# Minibinder interface with an MqsA family antitoxin

A lysine on one of the target's loops sat among a cluster of aspartates from the starting 71-residue minibinder. The target was a type II toxin-antitoxin system antitoxin of the MqsA family, from Peptacetobacter hiranonis. All structures and outcomes here were computed rather than measured.

Target sequence: MREVFCTECREFVKCNVEDREVRDELRGKEYTYIAEITTCPICGEEVYIGEIDDRNMKKLYEEYRKEEGILSTEEIREIPKMLGMSEIELSQRLGWEDDTLSRYCEGKTPSKRYSDMLRDLRENFVEYLNILENSKYLIR

Starting binder: METFEITDLKTDDDGDKWAKVKLPDGRILEVTVFDNGKVRVKLSDNGKVLDIQYKPGIEEDRVLVEIVERK

Backbone model:
């Protein structure tokens, strides 16, 4: 327990951080996770502490990845390599901003739509390679 | 306590609105507004993320942030 400044009361107070089940909307859908909530004991308002907020946001995104089947950062990193393209080149070919794919490769969590586009691309390429492998048996 | 007004938010491909502002004293203020209305604030000095508390407020096309650096 640490003393923190409550911006509503404009004074330092000793706050408790409590684990609380919360429901948050992310990208049009609701997710449930356990958040660390800090409240001022005087006014009852939530106090936002950067380090704690970072942990809560990570928990929300982890739940989102799990529930929506978002490709892992490792899975995303392999796609431009598999296609023989740079991250910028693939981002451009997908119609995305130049740095979007690179941000995913650095750990940003993509939308479900963009994750599904990457998944479909990977699956279509693997299917193409399987077709080529089978056809070499047919040639001779 | 410091108060900042952020008006030039950019929308990324995932729909998150963000701004990165270099303050006159050289500190870097980063603000992200998520589609659920949550606001995340970071303040950095010479590449070191400062230990802060903040209170965000959203008003039309701007974000007002009250920040207290922790020591």

Each candidate was built on, and compared with, the best design so far, called the baseline.

## Candidate 1

Swapping D to Y at position 13 and D to R at position 14 was likely a large setback. Binder D13 had hydrogen-bonded to target E97 and T100, while D14 had formed a salt bridge with target K108. No reliable pose emerged, perhaps because bulk and positive charge suited this loop poorly.

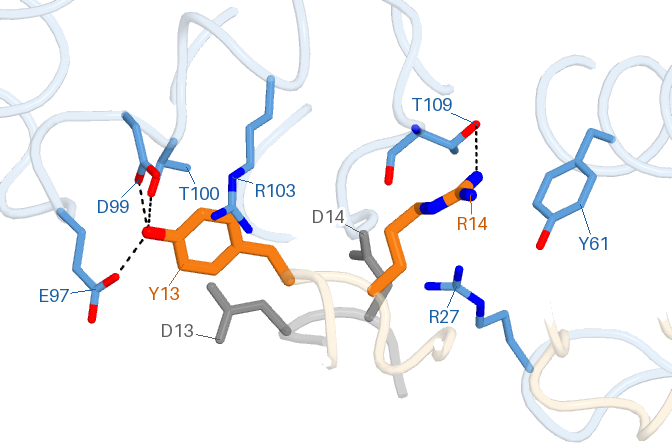
D to Y at position 13 and D to R at position 14 (old side chains gray, new orange), with target R27, E97 and T100 in blue. Only one of the repeated predictions is pictured each time, with dashes for its possible hydrogen bonds; a bond that most other predictions lack is treated as absent in the text.

## Candidate 2

With F to W at position 34 and K to P at position 38, predicted association was disfavored. Binder F34 had rested against target M57 and Y61, and K38 had paired with target D24. The variant could not be placed confidently. Proline may have disrupted its strand, though neither swap was tested alone.

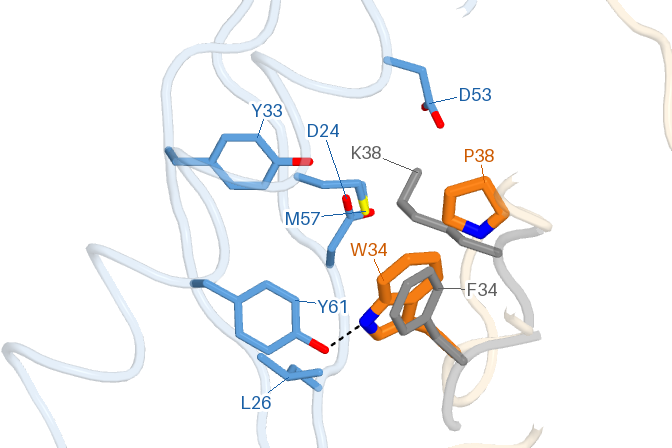
F to W at position 34 and K to P at position 38, with target D24, M57 and Y61.

## Candidate 3

The variant with D to I at position 14 and F to L at position 34 was predicted to bind more strongly, and became the baseline. Binder I14 gave up the salt bridge to target K108 but packed against target Y61, Y64 and T109. Binder D13 left the like-charged target E97 and took over D14's hydrogen bonds to target Y104 and S111. Binder L34 kept phenylalanine's partners. The loop rearrangement plausibly helped, but the swaps shared the credit.

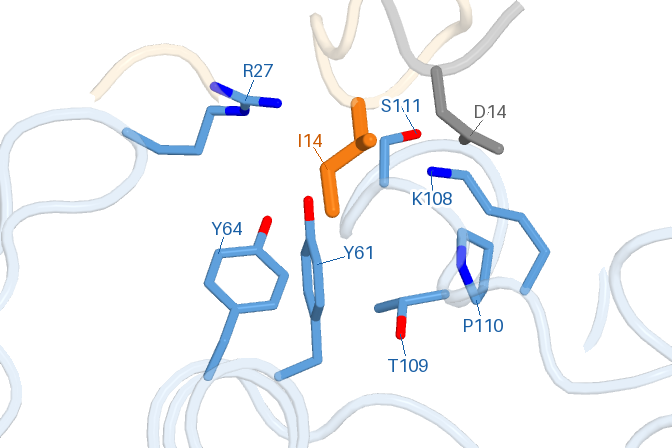
D to I at position 14, with target Y61, Y64, T109 and S111.

## Candidate 4

D to Q at position 16 was a predicted loser for binding. On the binder's third strand, D16 had hydrogen-bonded to target Y61 and paired with K108. The longer, neutral glutamine only lay against target L26, suggesting that aspartate's reach or charge mattered.

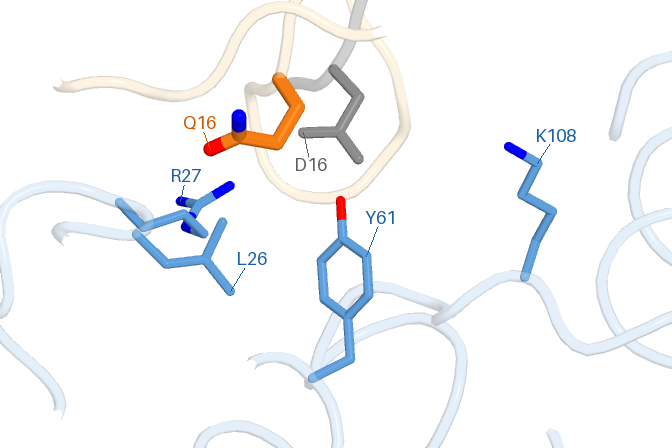
D to Q at position 16, with target L26, Y61 and K108.

## Candidate 5

I to N at position 14 was likely a wash, so isoleucine stayed. Asparagine replaced some packing with hydrogen bonds to target Y64 and the backbone of T109 and P110. Polar contacts apparently compensated for the nonpolar ones.

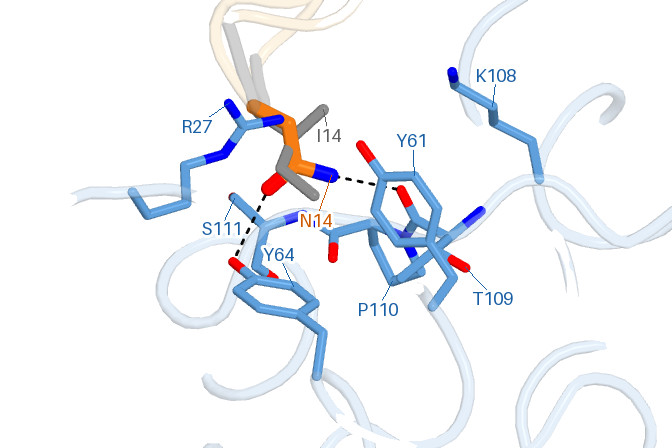
I to N at position 14, with target Y64, T109 and P110.

## Candidate 6

With N to Y at position 36, computed association was strongly disfavored. This binder loop residue had hydrogen-bonded to the backbone of target E25, whereas tyrosine merely packed against target D24 and E25. A bulky ring may have fitted poorly along this acidic strand.

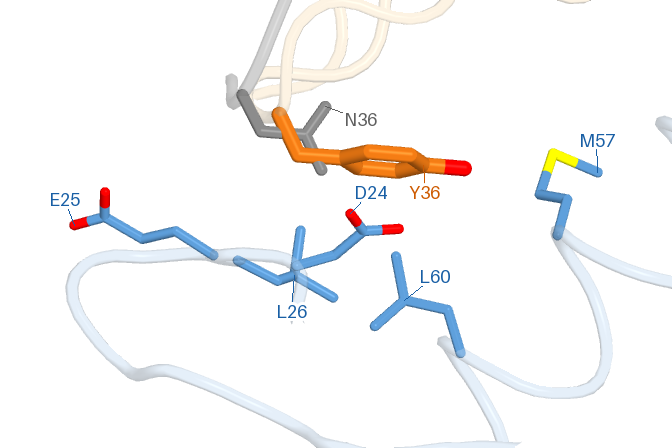
N to Y at position 36, with target D24 and E25.

## Candidate 7

The variant with R to G at position 40 and R to Y at position 70 bound more strongly in the prediction, and both swaps were kept. On the binder's fifth strand, R40 had contacted target D53 and M57, while glycine only grazed M57. Near the binder's end, Y70 brushed target R2, E3 and V4, removing a positive charge beside R2. Relieved repulsion was a plausible cause, though neither swap was isolated.

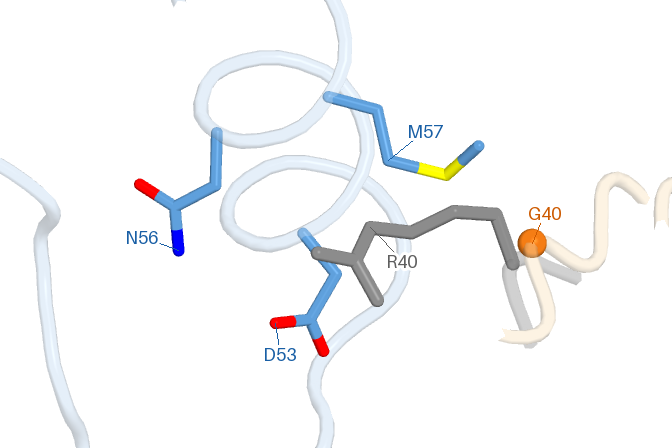
R to G at position 40, with target D53 and M57.

## Candidate 8

D to I at position 13 with G to A at position 15 was a heavy predicted loser. Isoleucine's side chain could not make binder D13's hydrogen bonds to target Y104 and S111, and alanine added bulk near target R27. With no dependable pose, the cause remained uncertain.

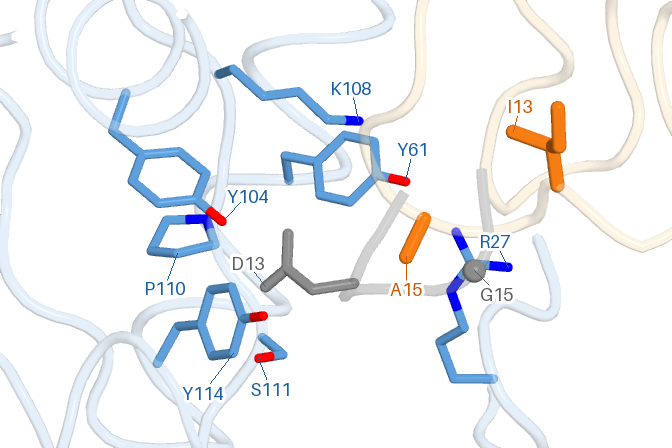
D to I at position 13 and G to A at position 15, laid onto the earlier pose, with target R27, Y104 and S111.

## Candidate 9

L to Y at position 34 was likely an improvement, and was carried forward. On the binder's fourth strand, tyrosine still packed against the target helix at M57 and Y61, but lost target L26. The contacts did not explain the gain.

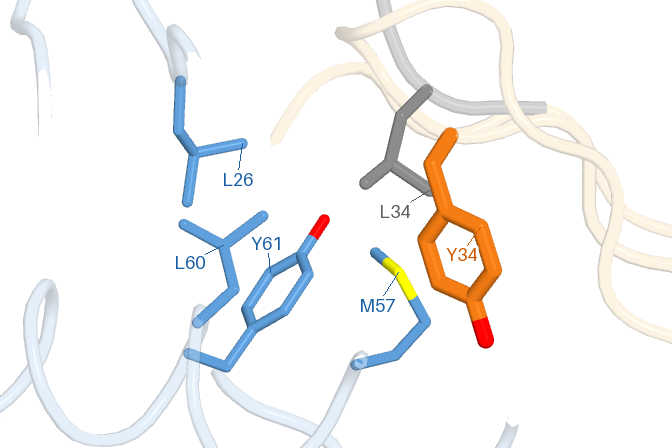
L to Y at position 34, with target L26, M57 and Y61.

## Candidate 10

With Y to K at position 70, modelled association was strongly disfavored. In the baseline, binder Y70 packed against target V4 and hydrogen-bonded to the F5 backbone. Lysine lost both and put positive charge back beside target R2, which probably added to the cost.

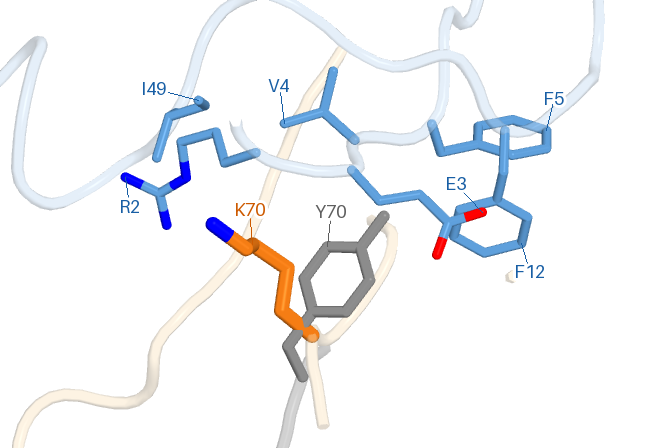
Y to K at position 70, with target R2, V4 and F5.

## Candidate 11

The variant with D to N at position 16 and K to R at position 38 was expected to bind less strongly. Binder N16 kept the hydrogen bond to target Y61, while R38 left target D24 and M57 for salt bridges with E46 and D53. Like charges also met elsewhere on the interface, and no single cause stood out.

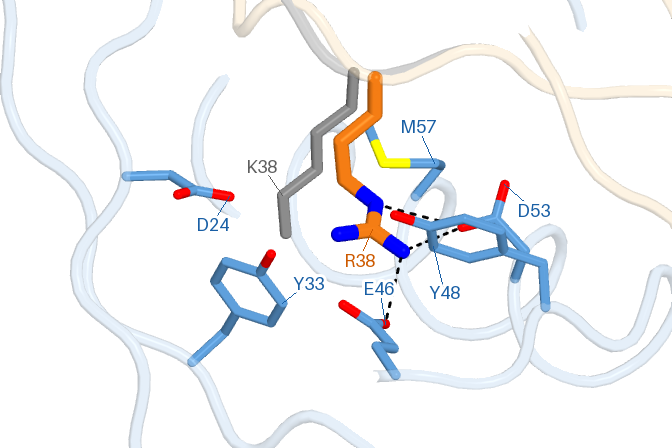
K to R at position 38, with target D24, E46 and D53.

## Candidate 12

I to D at position 14 with K to R at position 38 was a big loser in the prediction. Binder D14 reclaimed the hydrogen bonds to target Y104 and S111, and binder D13 returned to the acidic target E97. Binder R38 kept lysine's partners and added target D53, so the loop shift seemed the likelier cause.

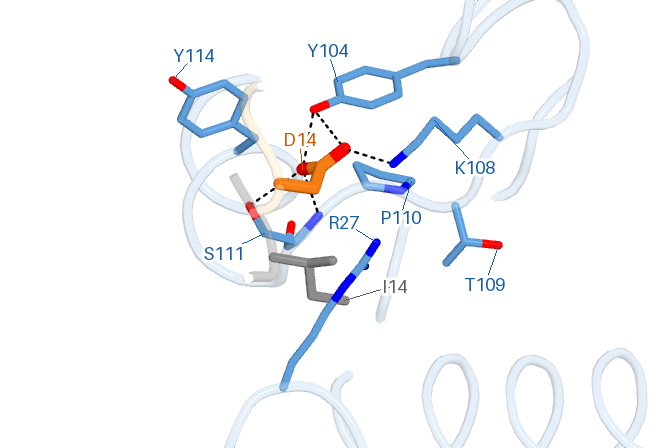
I to D at position 14, with target Y104, K108 and S111.

## Candidate 13

D to W at position 13 with I to Y at position 14 was likely a major setback. The original binder pair had fitted against the target loop from T109 to S111. The aromatic pair yielded no trustworthy pose, possibly through crowding.

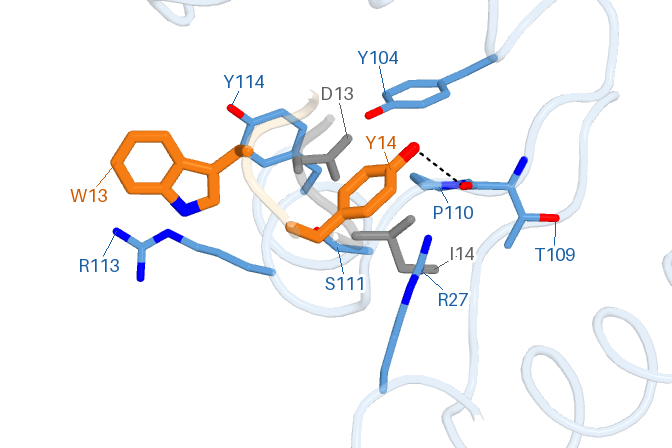
D to W at position 13 and I to Y at position 14, with target T109, P110 and S111.

## Candidate 14

With D to P at position 13 and K to Y at position 42, predicted association fell sharply. Binder P13 kept only its packing against target Y114. Binder Y42 hydrogen-bonded to target D54, where lysine had lacked a steady partner, but this apparently did not offset the lost bonds to target Y104 and S111.

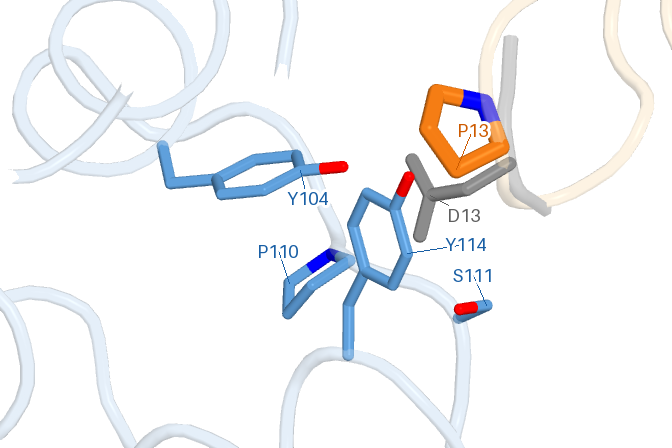
D to P at position 13, with target Y104, S111 and Y114.

## Candidate 15

The variant with D to S at position 13 was predicted to bind less strongly. Serine preserved the hydrogen bonds to target Y104 and S111 but stopped packing against S111, and binder I14 slipped off target P110. Aspartate's charge or size therefore seemed to matter too.

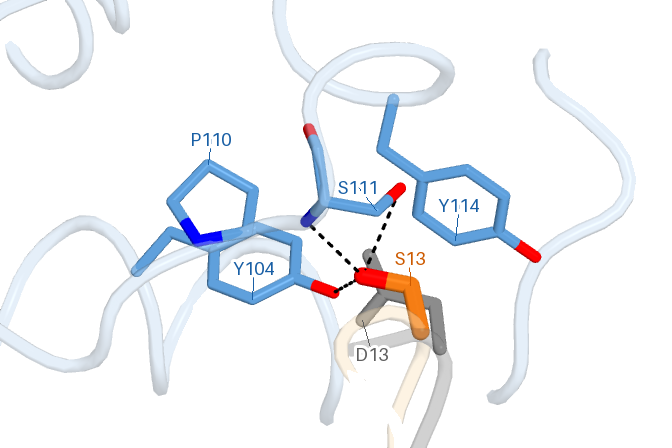
D to S at position 13, with target Y104, P110 and S111.

## Candidate 16

D to N at position 13 with I to L at position 14 was a severe predicted loser. Binder N13 still bonded to the backbone of target S111, but lost the Y104 and S111 side chains. Binder L14 traded target P110 for Y61. Either of these conservative swaps could have been responsible.

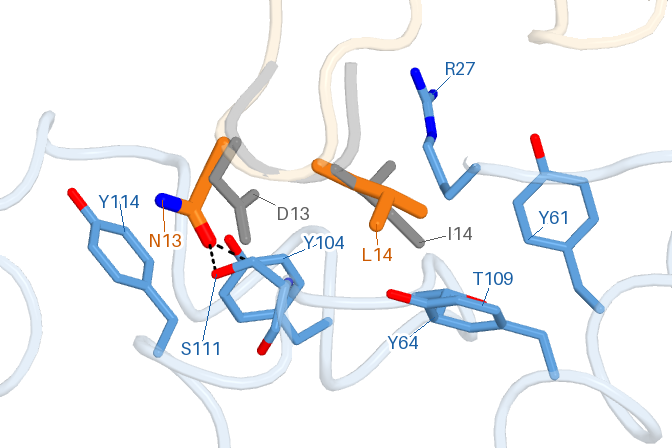
D to N at position 13 and I to L at position 14, with target Y61, Y104 and S111.

## Candidate 17

I to D at position 14 with Y to K at position 70 was likely a large setback. Binder D14 again displaced D13 toward target E97, and binder K70 again faced target R2. Lysine alone had already cost heavily, leaving aspartate's share unclear.

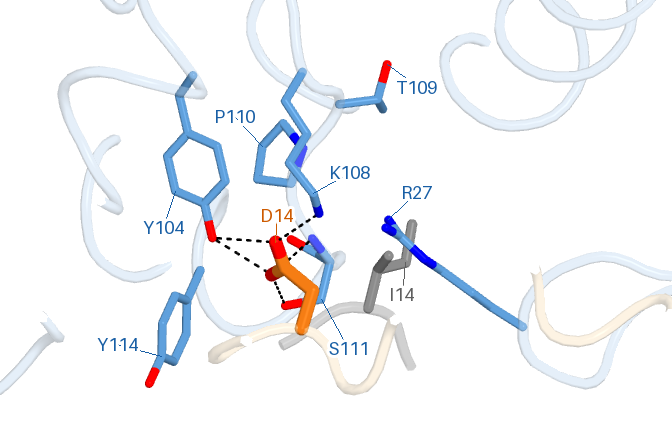
I to D at position 14, with target Y104, K108 and S111.

## What the predictions favored

Candidate 9 was the best overall, with a confidently modelled interface and far better predicted binding than the start. It carried I14, Y34, G40 and Y70.

Final binder: METFEITDLKTDDIGDKWAKVKLPDGRILEVTVYDNGKVGVKLSDNGKVLDIQYKPGIEEDRVLVEIVEYK

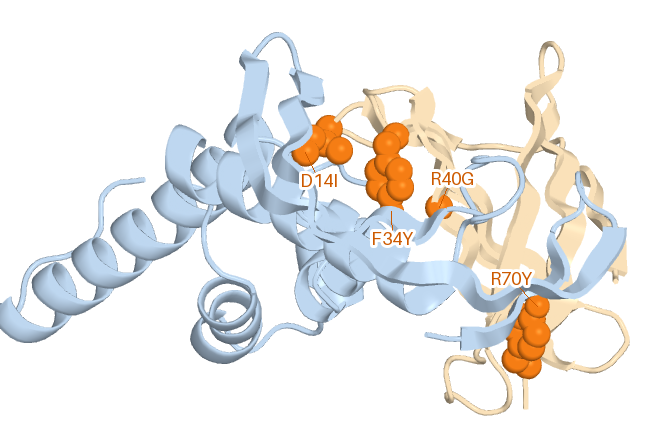
The final complex, with the target pale blue, the binder pale orange and side chains changed from the start as orange spheres.

The predictions favored aspartate at binder position 13, hydrogen-bonded to target Y104 and S111, beside a neutral isoleucine or asparagine at 14. They also favored aspartate at 16 toward target Y61, tyrosine at 34 against target M57 and Y61, and tyrosine at 70 against target V4. Lysine at 38, paired with target D24, was never bettered. Glycine at 40 came only with another swap, and the backbone pairing of binder I52 and Y54 with target G50 and Y48 persisted untested.

Predicted binding suffered with tyrosine at binder position 36 or positive charge at 70. It also suffered in combinations that put bulky residues at 13 and 14, aspartate back at 14, or proline at 13 or 38.